# Mutating a minibinder against a Tsukamurella Uma2 family endonuclease

The target was a Uma2 family endonuclease from Tsukamurella, or possibly one domain of it. Its binding site comprised a helical face, a neighbouring strand and several loops, including the C-terminal tail.

Target sequence: MTAAPQHLETMSLDQWCALGEDTAARYELVQGVVQVSPRPRPDHSSAMIQLCLQIQRQIDRPRVCLVEFDVLVGAGPHATVRVPDVVVFDLPAAQPLPADQVRLAIEILSPGTRRTDQVTKREEYERAGIDAYWIVDLDAGPSAEILTLEGGAYRGRTERGTFTTSVPCDLSIDLDALEPLG

Starting binder, 67 residues: MSLKEKLDEILKRYNLTDKQKKFMRDVFSFVEDFDVSAEFIKSIIRGFMGYPFDGIDEMIKALEEQL

Here is the predicted structure of the unmutated complex.
Amino acid sequence: MTAAPQHLETMSLDQWCALGEDTAARYELVQGVVQVSPRPRPDHSSAMIQLCLQIQRQIDRPRVCLVEFDVLVGAGPHATVRVPDVVVFDLPAAQPLPADQVRLAIEILSPGTRRTDQVTKREEYERAGIDAYWIVDLDAGPSAEILTLEGGAYRGRTERGTFTTSVPCDLSIDLDALEPLG
Amino acid sequence: MSLKEKLDEILKRYNLTDKQKKFMRDVFSFVEDFDVSAEFIKSIIRGFMGYPFDGIDEMIKALEEQL
Repeated sequence: MTAAPQHLETMSLDQWCALGEDTAARYELVQGVVQVSPRPRPDHSSAMIQLCLQIQRQIDRPRVCLVEFDVLVGAGPHATVRVPDVVVFDLPAAQPLPADQVRLAIEILSPGTRRTDQVTKREEYERAGIDAYWIVDLDAGPSAEILTLEGGAYRGRTERGTFTTSVPCDLSIDLDALEPLG
Repeated sequence: MSLKEKLDEILKRYNLTDKQKKFMRDVFSFVEDFDVSAEFIKSIIRGFMGYPFDGIDEMIKALEEQL
């Protein structure tokens, strides 16, 4: 007796939205194909939460900063749903959040995701019109590539230490605070 | 007991670094002062379960009580 057949090569958006929460793994939908990754390590999760808290203290409703919130990046019969580590957007909003309502998406790099975050997601988010995209690297001291959408293309710079930005709003960010707490 | 009171008990009970104290204050004030979803609270809990500093288990327990 074999295990049940594996026929989950594609999944519709409706099927995606009907899935229950799964605490054992992270899921994204990429052009209808489920992508599965392990849950982040504690230091990655710590950095994600700390960064969200820094931002949340500097914004007021209706603007909110949340972690791991689903973003509908590409609609259609083969949808793409990404789950950025941190998102900033204005309420009210649907879930999954339409990409054109995302003011800031942040990905914290982990082993095995570098090219996807640096190339694939950059292109997806740029095309979807996300105002700002930060790629945070925790290796060799925290740094971040800070990308802002200008004339339909991302442009940006790399930052370390404490930096300020005006997009999506006035923020001061302390990257060194993302180091492990213990 | 309020989150503020629970935080005060943790800070008295454990010898935390200034960075750890600030983090706990930030988490508890965020959860108490904002309309924070259960999913966000669960994300904090998942992110710090088993994290290696004293008092983290008490923070998690306090957050679980908000669900």

The binder met this site with its second and third helices and the loop after them. Each mutant was compared with the reference, meaning the best design up to that point. All structures and binding effects here were computed, and none was measured.

## 1. F48V

F48V scored far below the reference. Phe48, on the binder's third helix, had rested against target Ser46, Ile49 and Leu181, and the valine mutant could not be placed reliably. Valine is also hydrophobic, but it was probably too short to fill the space the ring had occupied.

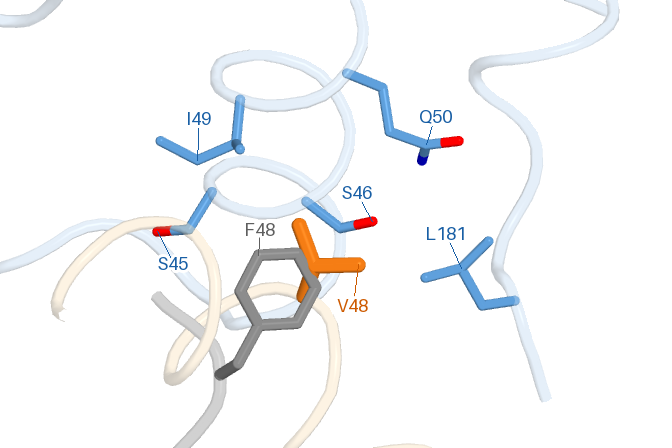
F48V laid onto the earlier pose, with the old side chain gray, the new one orange, and target residues including Ser46, Ile49 and Leu181 blue. The close-ups each come from a single predicted structure, whose polar contacts are dashed; the text goes by what most predictions agree on, which may be fewer bonds.

## 2. S43R

With S43R, the design fell far below the reference. Binder Ser43, also on the third helix, had only grazed target Val67 and Glu68, and arginine left the binding mode uncertain. A small residue with little contact can still sit where a long, charged one has no room, as may have happened here.

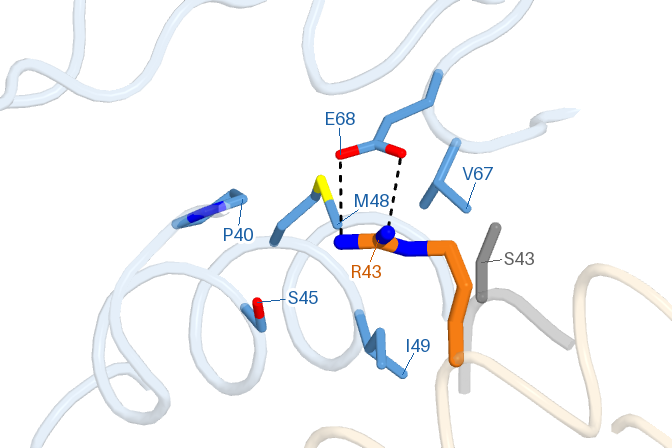
S43R beside target Met48, Ile49, Val67 and Glu68.

## 3. R46K and Y51L

Together, R46K and Y51L scored far above the reference, and both were carried forward. On the binder's third helix, Arg46 had formed salt bridges with target Glu21 and Glu68 but lay near the like charge of target Arg39. Lysine instead packed against Glu68 and hydrogen-bonded to its backbone.

In the binder's following loop, Tyr51 had contacted target Pro42, Ser46 and Leu181, with hydrogen bonds to Asp43 and the Leu181 backbone. Leucine settled against target Ser45 and Ser46. The binder also shifted, its Thr17 and Gln20 gaining hydrogen bonds to the backbone of target Leu181 and Gly182, while its Lys19 lost one to Glu179. Reduced repulsion and a better loop fit may both have helped, but neither mutation was tested alone.

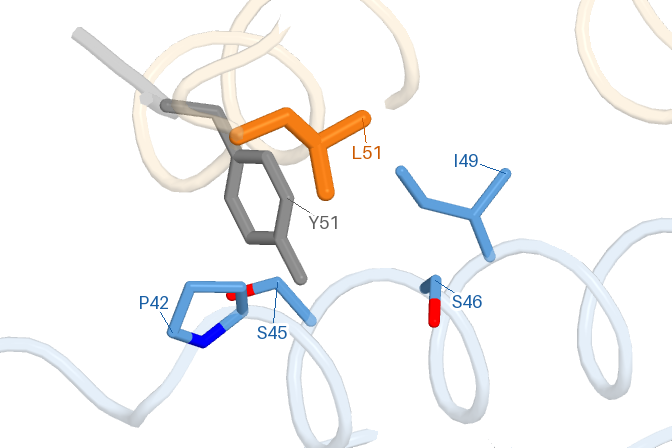
Y51L near target Pro42, Ser45, Ser46 and Ile49, with the old binder laid onto the new pose.

## 4. F53Q

The F53Q mutant scored far below the new reference. The binder's loop residue Phe53 had leaned on target Leu181, and no dependable complex emerged with glutamine. A polar amide was presumably a poor substitute for an aromatic ring against that leucine.

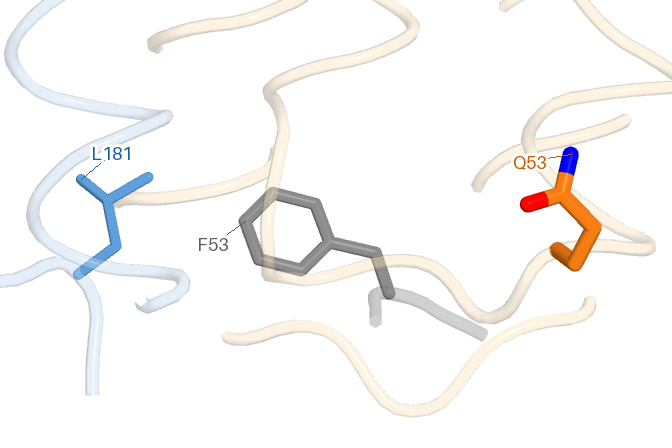
F53Q and target Leu181, with the mutant laid onto the earlier pose.

## 5. F48N

F48N put the design far below the reference. Binder Phe48 had covered target Ile49, whereas asparagine kept no consistent contact. The hydrogen bonds from binder Thr17 and Gln20 to the target's tail also disappeared. Taken with valine, this suggested a need for hydrophobic bulk.

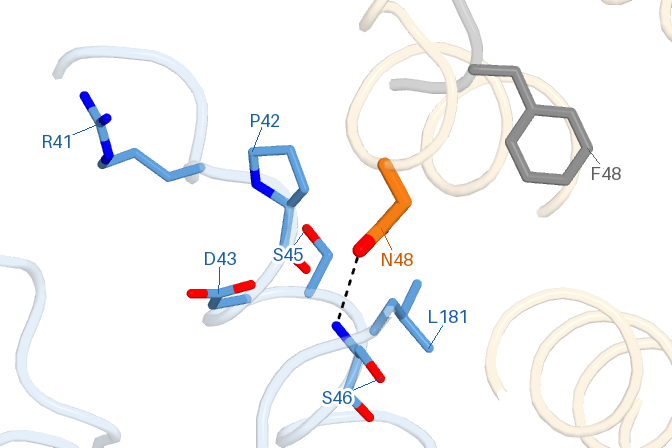
F48N near target Pro42, Ser45, Ser46 and Leu181, with the old binder laid onto the new pose.

## 6. L51V

L51V scored far below the reference. Binder Leu51 had reached target Ser45 and Ser46, but valine held no lasting contact, and the same hydrogen bonds to the tail were lost. Being shorter and branched nearer the backbone, valine probably could not span the gap.

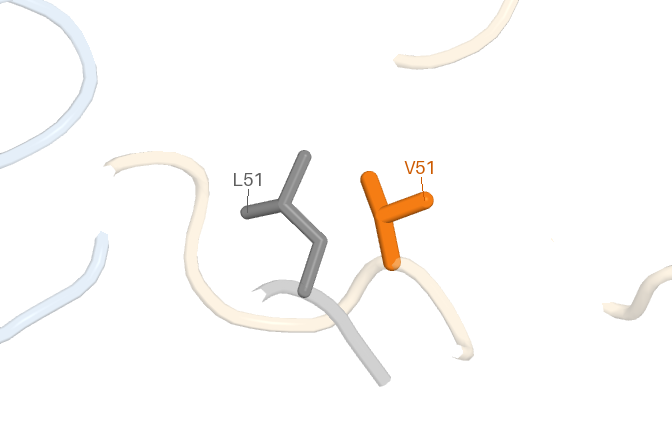
L51V with the old binder laid onto the new pose and no target residue near enough to draw.

## 7. S43M

For S43M, the score was far below the reference. Binder Ser43 had packed against target Leu66 and hydrogen-bonded to the Val67 backbone. Methionine touched both residues but lacked that bond, and binder Lys46 lost its own to target Glu68. A small hydroxyl side chain seemed to suit this strand better than either methionine or arginine.

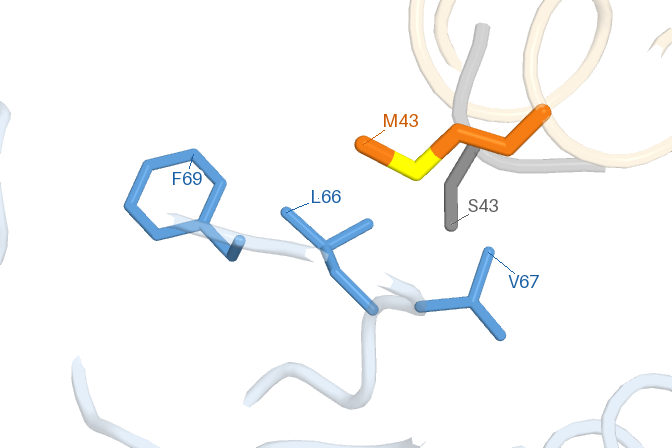
S43M beside target Leu66, Val67 and Phe69.

## 8. D26A and P52V

Combining D26A with P52V gave a score far below the reference. Asp26, on the binder's second helix, had only brushed target Leu53 and Arg57, while binder Pro52 lay against target Pro42. The mutant had no well-defined placement. Losing proline may have loosened the loop, though the aspartate could also have mattered.

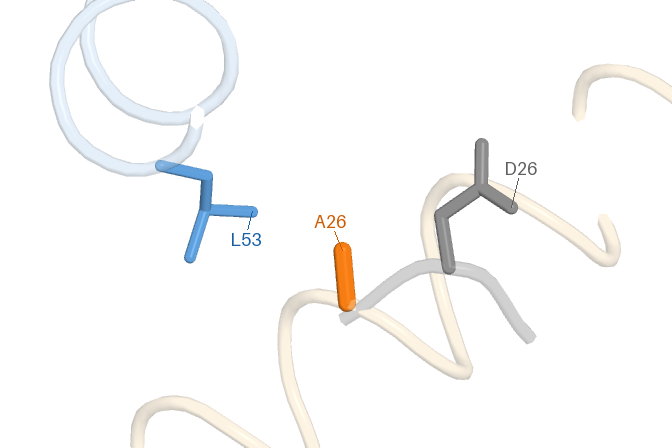
D26A next to target Leu53.

## 9. L51Y and P52D

The pair L51Y and P52D scored far below the reference. Binder Leu51 had packed against target Ser45 and Ser46, but the restored tyrosine merely skimmed Pro42, Ser46 and Leu181. Aspartate lost the proline's contact with target Pro42. The loop appeared to have come unseated, through either mutation or both.

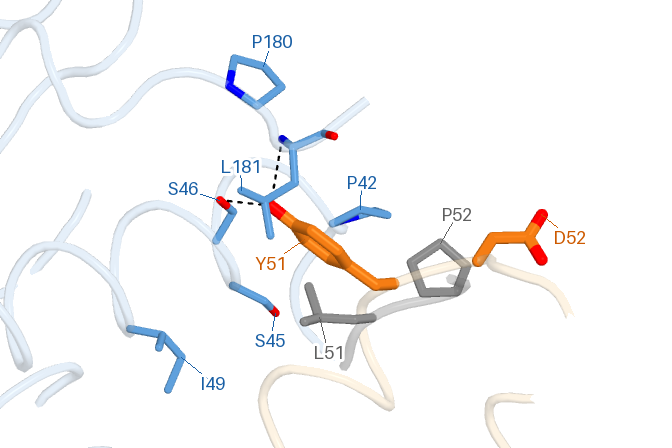
L51Y and P52D near target Pro42, Ser45, Ser46 and Leu181.

## 10. F40P and M49G

F40P with M49G landed far below the reference. Binder Phe40 had contacted target Gln56, whereas proline only grazed Val67 and Glu68. Glycine did not keep the backbone hydrogen bond from binder Met49 to target Arg39. Proline and glycine both tend to destabilize helices, so the third helix itself may have suffered.

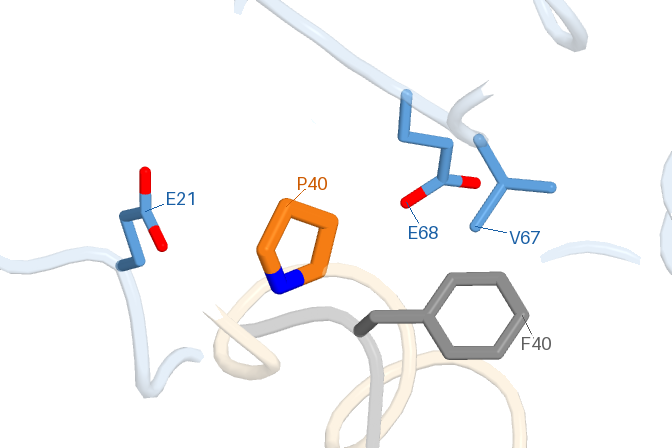
F40P near target Glu21, Val67 and Glu68, with the old binder laid onto the new pose.

## 11. S37W and K46L

The mutant carrying S37W and K46L scored far below the reference. Ser37, in a binder loop, had made slight contact with target Arg61 and Val64, while binder Lys46 had hydrogen-bonded to the backbone of target Glu68. No convincing pose remained. Leucine's side chain cannot donate that bond, and tryptophan may have crowded the loop.

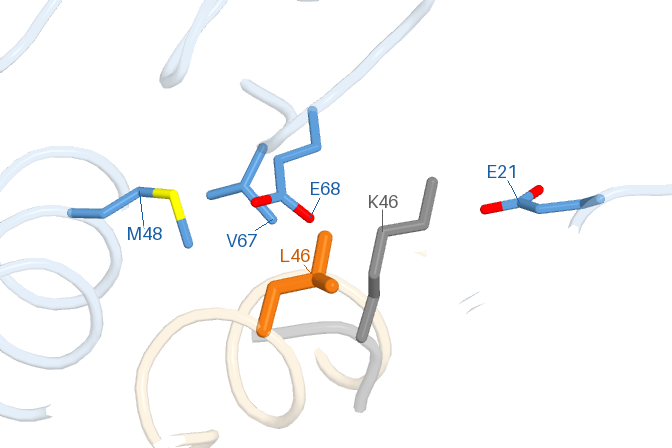
K46L laid onto the earlier pose, near target Glu21, Met48, Val67 and Glu68.

## 12. F30A and K46L

Pairing F30A with K46L also scored far below the reference. Phe30, on the binder's second helix, had spread across target Leu53, Gln56 and Arg57, a surface alanine is too small to cover. The mutant's position was uncertain, and with the lysine gone too, the drop could not be assigned to the ring alone.

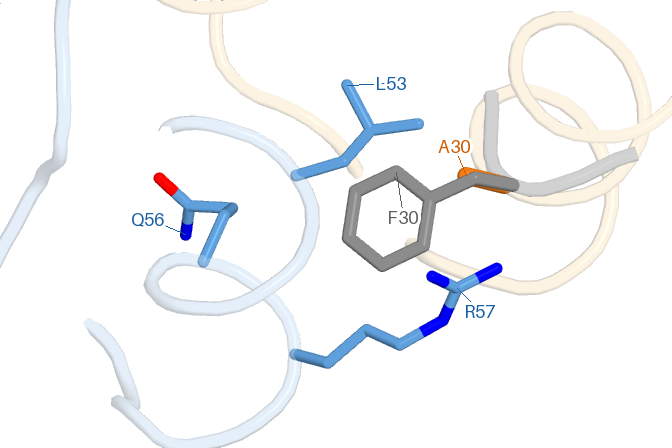
F30A laid onto the earlier pose, facing target Leu53, Gln56 and Arg57.

## 13. F23L

F23L scored above the reference and was carried forward. On the binder's second helix, Phe23 had contacted target Ser46, Ile49, Gln50 and Leu181. Leucine kept only Ser46 and Gln50, and binder Thr17 and Gln20 lost their hydrogen bonds to the tail. The contacts did not explain the gain, but it suggested that those bonds were dispensable.

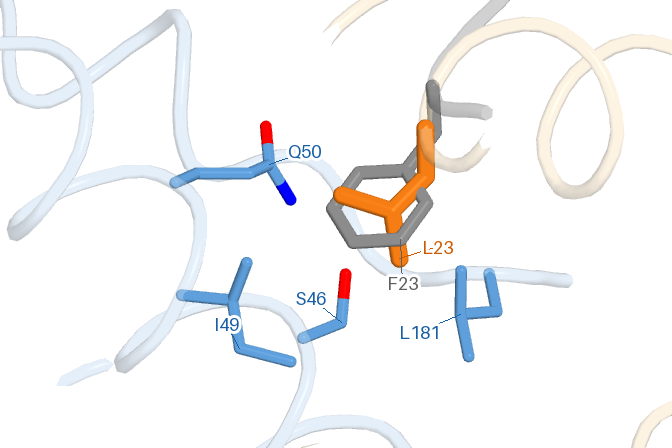
F23L among target Ser46, Ile49, Gln50 and Leu181.

## 14. V27L and F53R

V27L plus F53R scored far below the updated reference. Binder position 27 stayed marginal, just reaching target Leu53. Arginine at position 53 touched target Thr23 instead of Leu181, and binder Lys46 lost its hold on target Glu68. As with F53Q, losing the ring was a plausible cause, although V27L may have contributed.

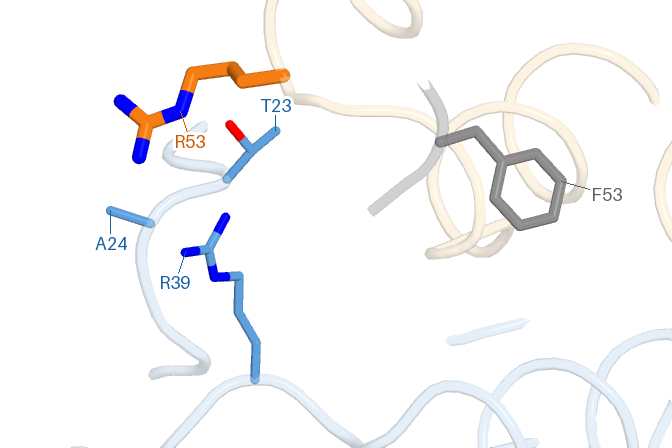
F53R near target Thr23, Ala24 and Arg39, with the old binder laid onto the new pose.

## 15. K46Q

K46Q scored below the reference. In that reference, binder Lys46 packed against target Glu21 and Glu68, forming a salt bridge with the first and a hydrogen bond to the backbone of the second. Neutral glutamine preserved only the hydrogen bond, which pointed to a benefit from positive charge beside these acidic residues.

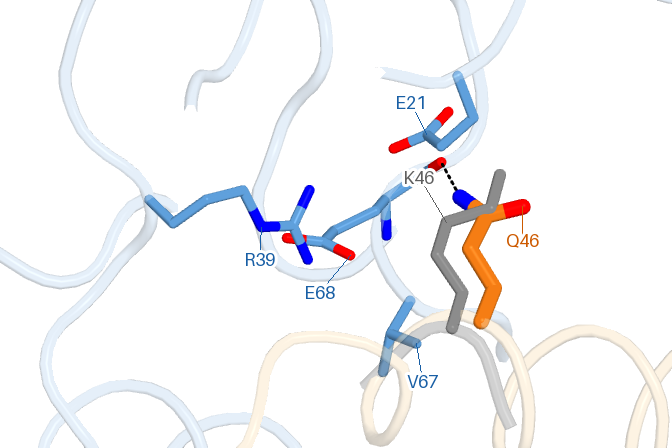
K46Q beside target Glu21, Arg39, Val67 and Glu68.

## 16. F40V and K46H

With F40V and K46H, the score dropped far below the reference. Binder Phe40 had spanned target Leu53, Gln56 and Leu66, but valine reached only Leu66. Histidine hydrogen-bonded to target Glu21 and Glu68 without the lysine's salt bridge. The pose shifted, and binder Phe30 lost target Leu53 and Arg57. New polar contacts apparently did not compensate, though the two mutations' effects could not be separated.

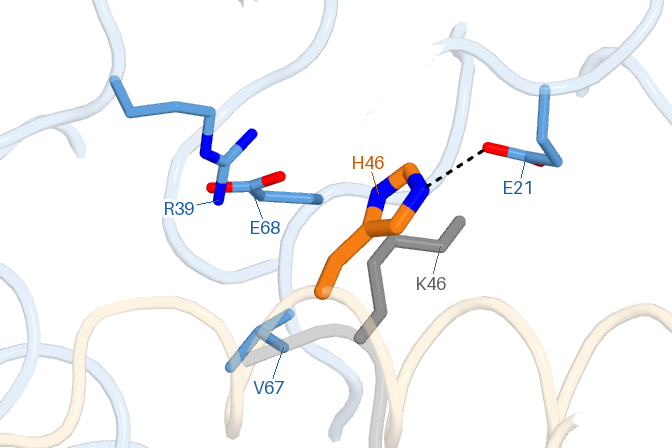
K46H beside target Glu21, Arg39, Val67 and Glu68.

## 17. F30W

The F30W mutant scored below the reference. Like binder Phe30, tryptophan lay across target Leu53, Gln56 and Arg57. Elsewhere, the binder gained contacts with target Leu181, while its Leu23 lost target Ser46 and its Phe40 lost target Leu53. The larger ring may have disturbed the surrounding fit.

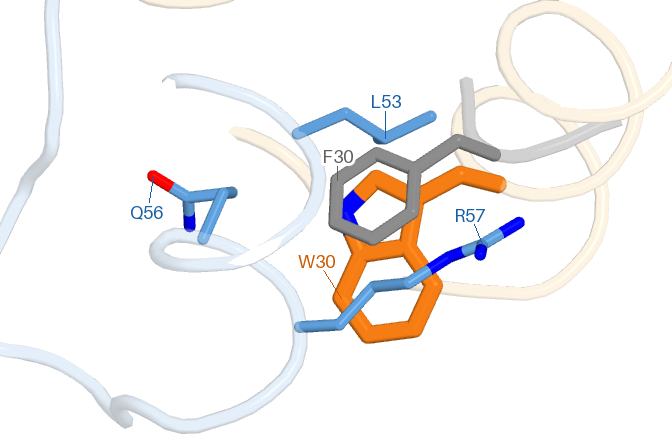
F30W against target Leu53, Gln56 and Arg57.

## The final design and the target's preferences

The best design came from mutant 13. It carried F23L, R46K and Y51L, scored far above the start and had a confidently predicted interface.

Final sequence: MSLKEKLDEILKRYNLTDKQKKLMRDVFSFVEDFDVSAEFIKSIIKGFMGLPFDGIDEMIKALEEQL

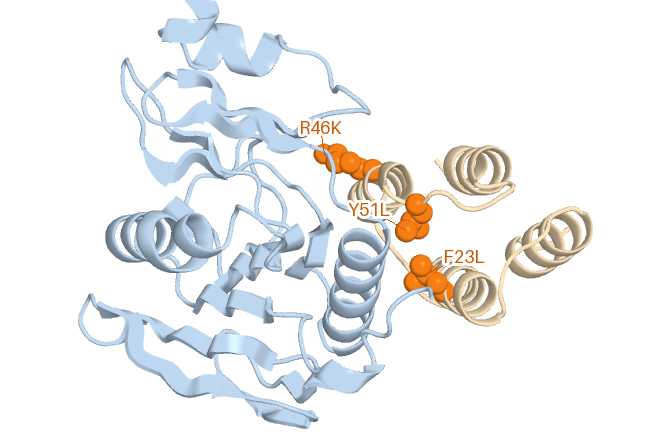
The final complex, with the target pale blue, the binder pale orange and the F23L, R46K and Y51L side chains as orange spheres.

The predictions favored hydrophobic cover along the target's helix: binder Leu23 on Ser46 and Gln50, binder Phe48 on Ile49, and binder Phe30 and Phe40 around Leu53 and Gln56. Size mattered in both directions, with leucine preferred to phenylalanine at position 23, phenylalanine to tryptophan at 30, and phenylalanine to smaller residues at 48. In the binder's loop, they favored Leu51 reaching target Ser45, Pro52 against target Pro42, and Phe53 on target Leu181. Support for Phe40 and Pro52 came only from paired mutations.

On the polar side, the predictions favored a small serine at binder position 43, bonded to the backbone of target Val67, and a lysine at 46 beside target Glu21 and Glu68. They argued against bulk at binder position 43, loss of charge at 46, a shorter side chain at 51, and polar replacements at 48 or 53.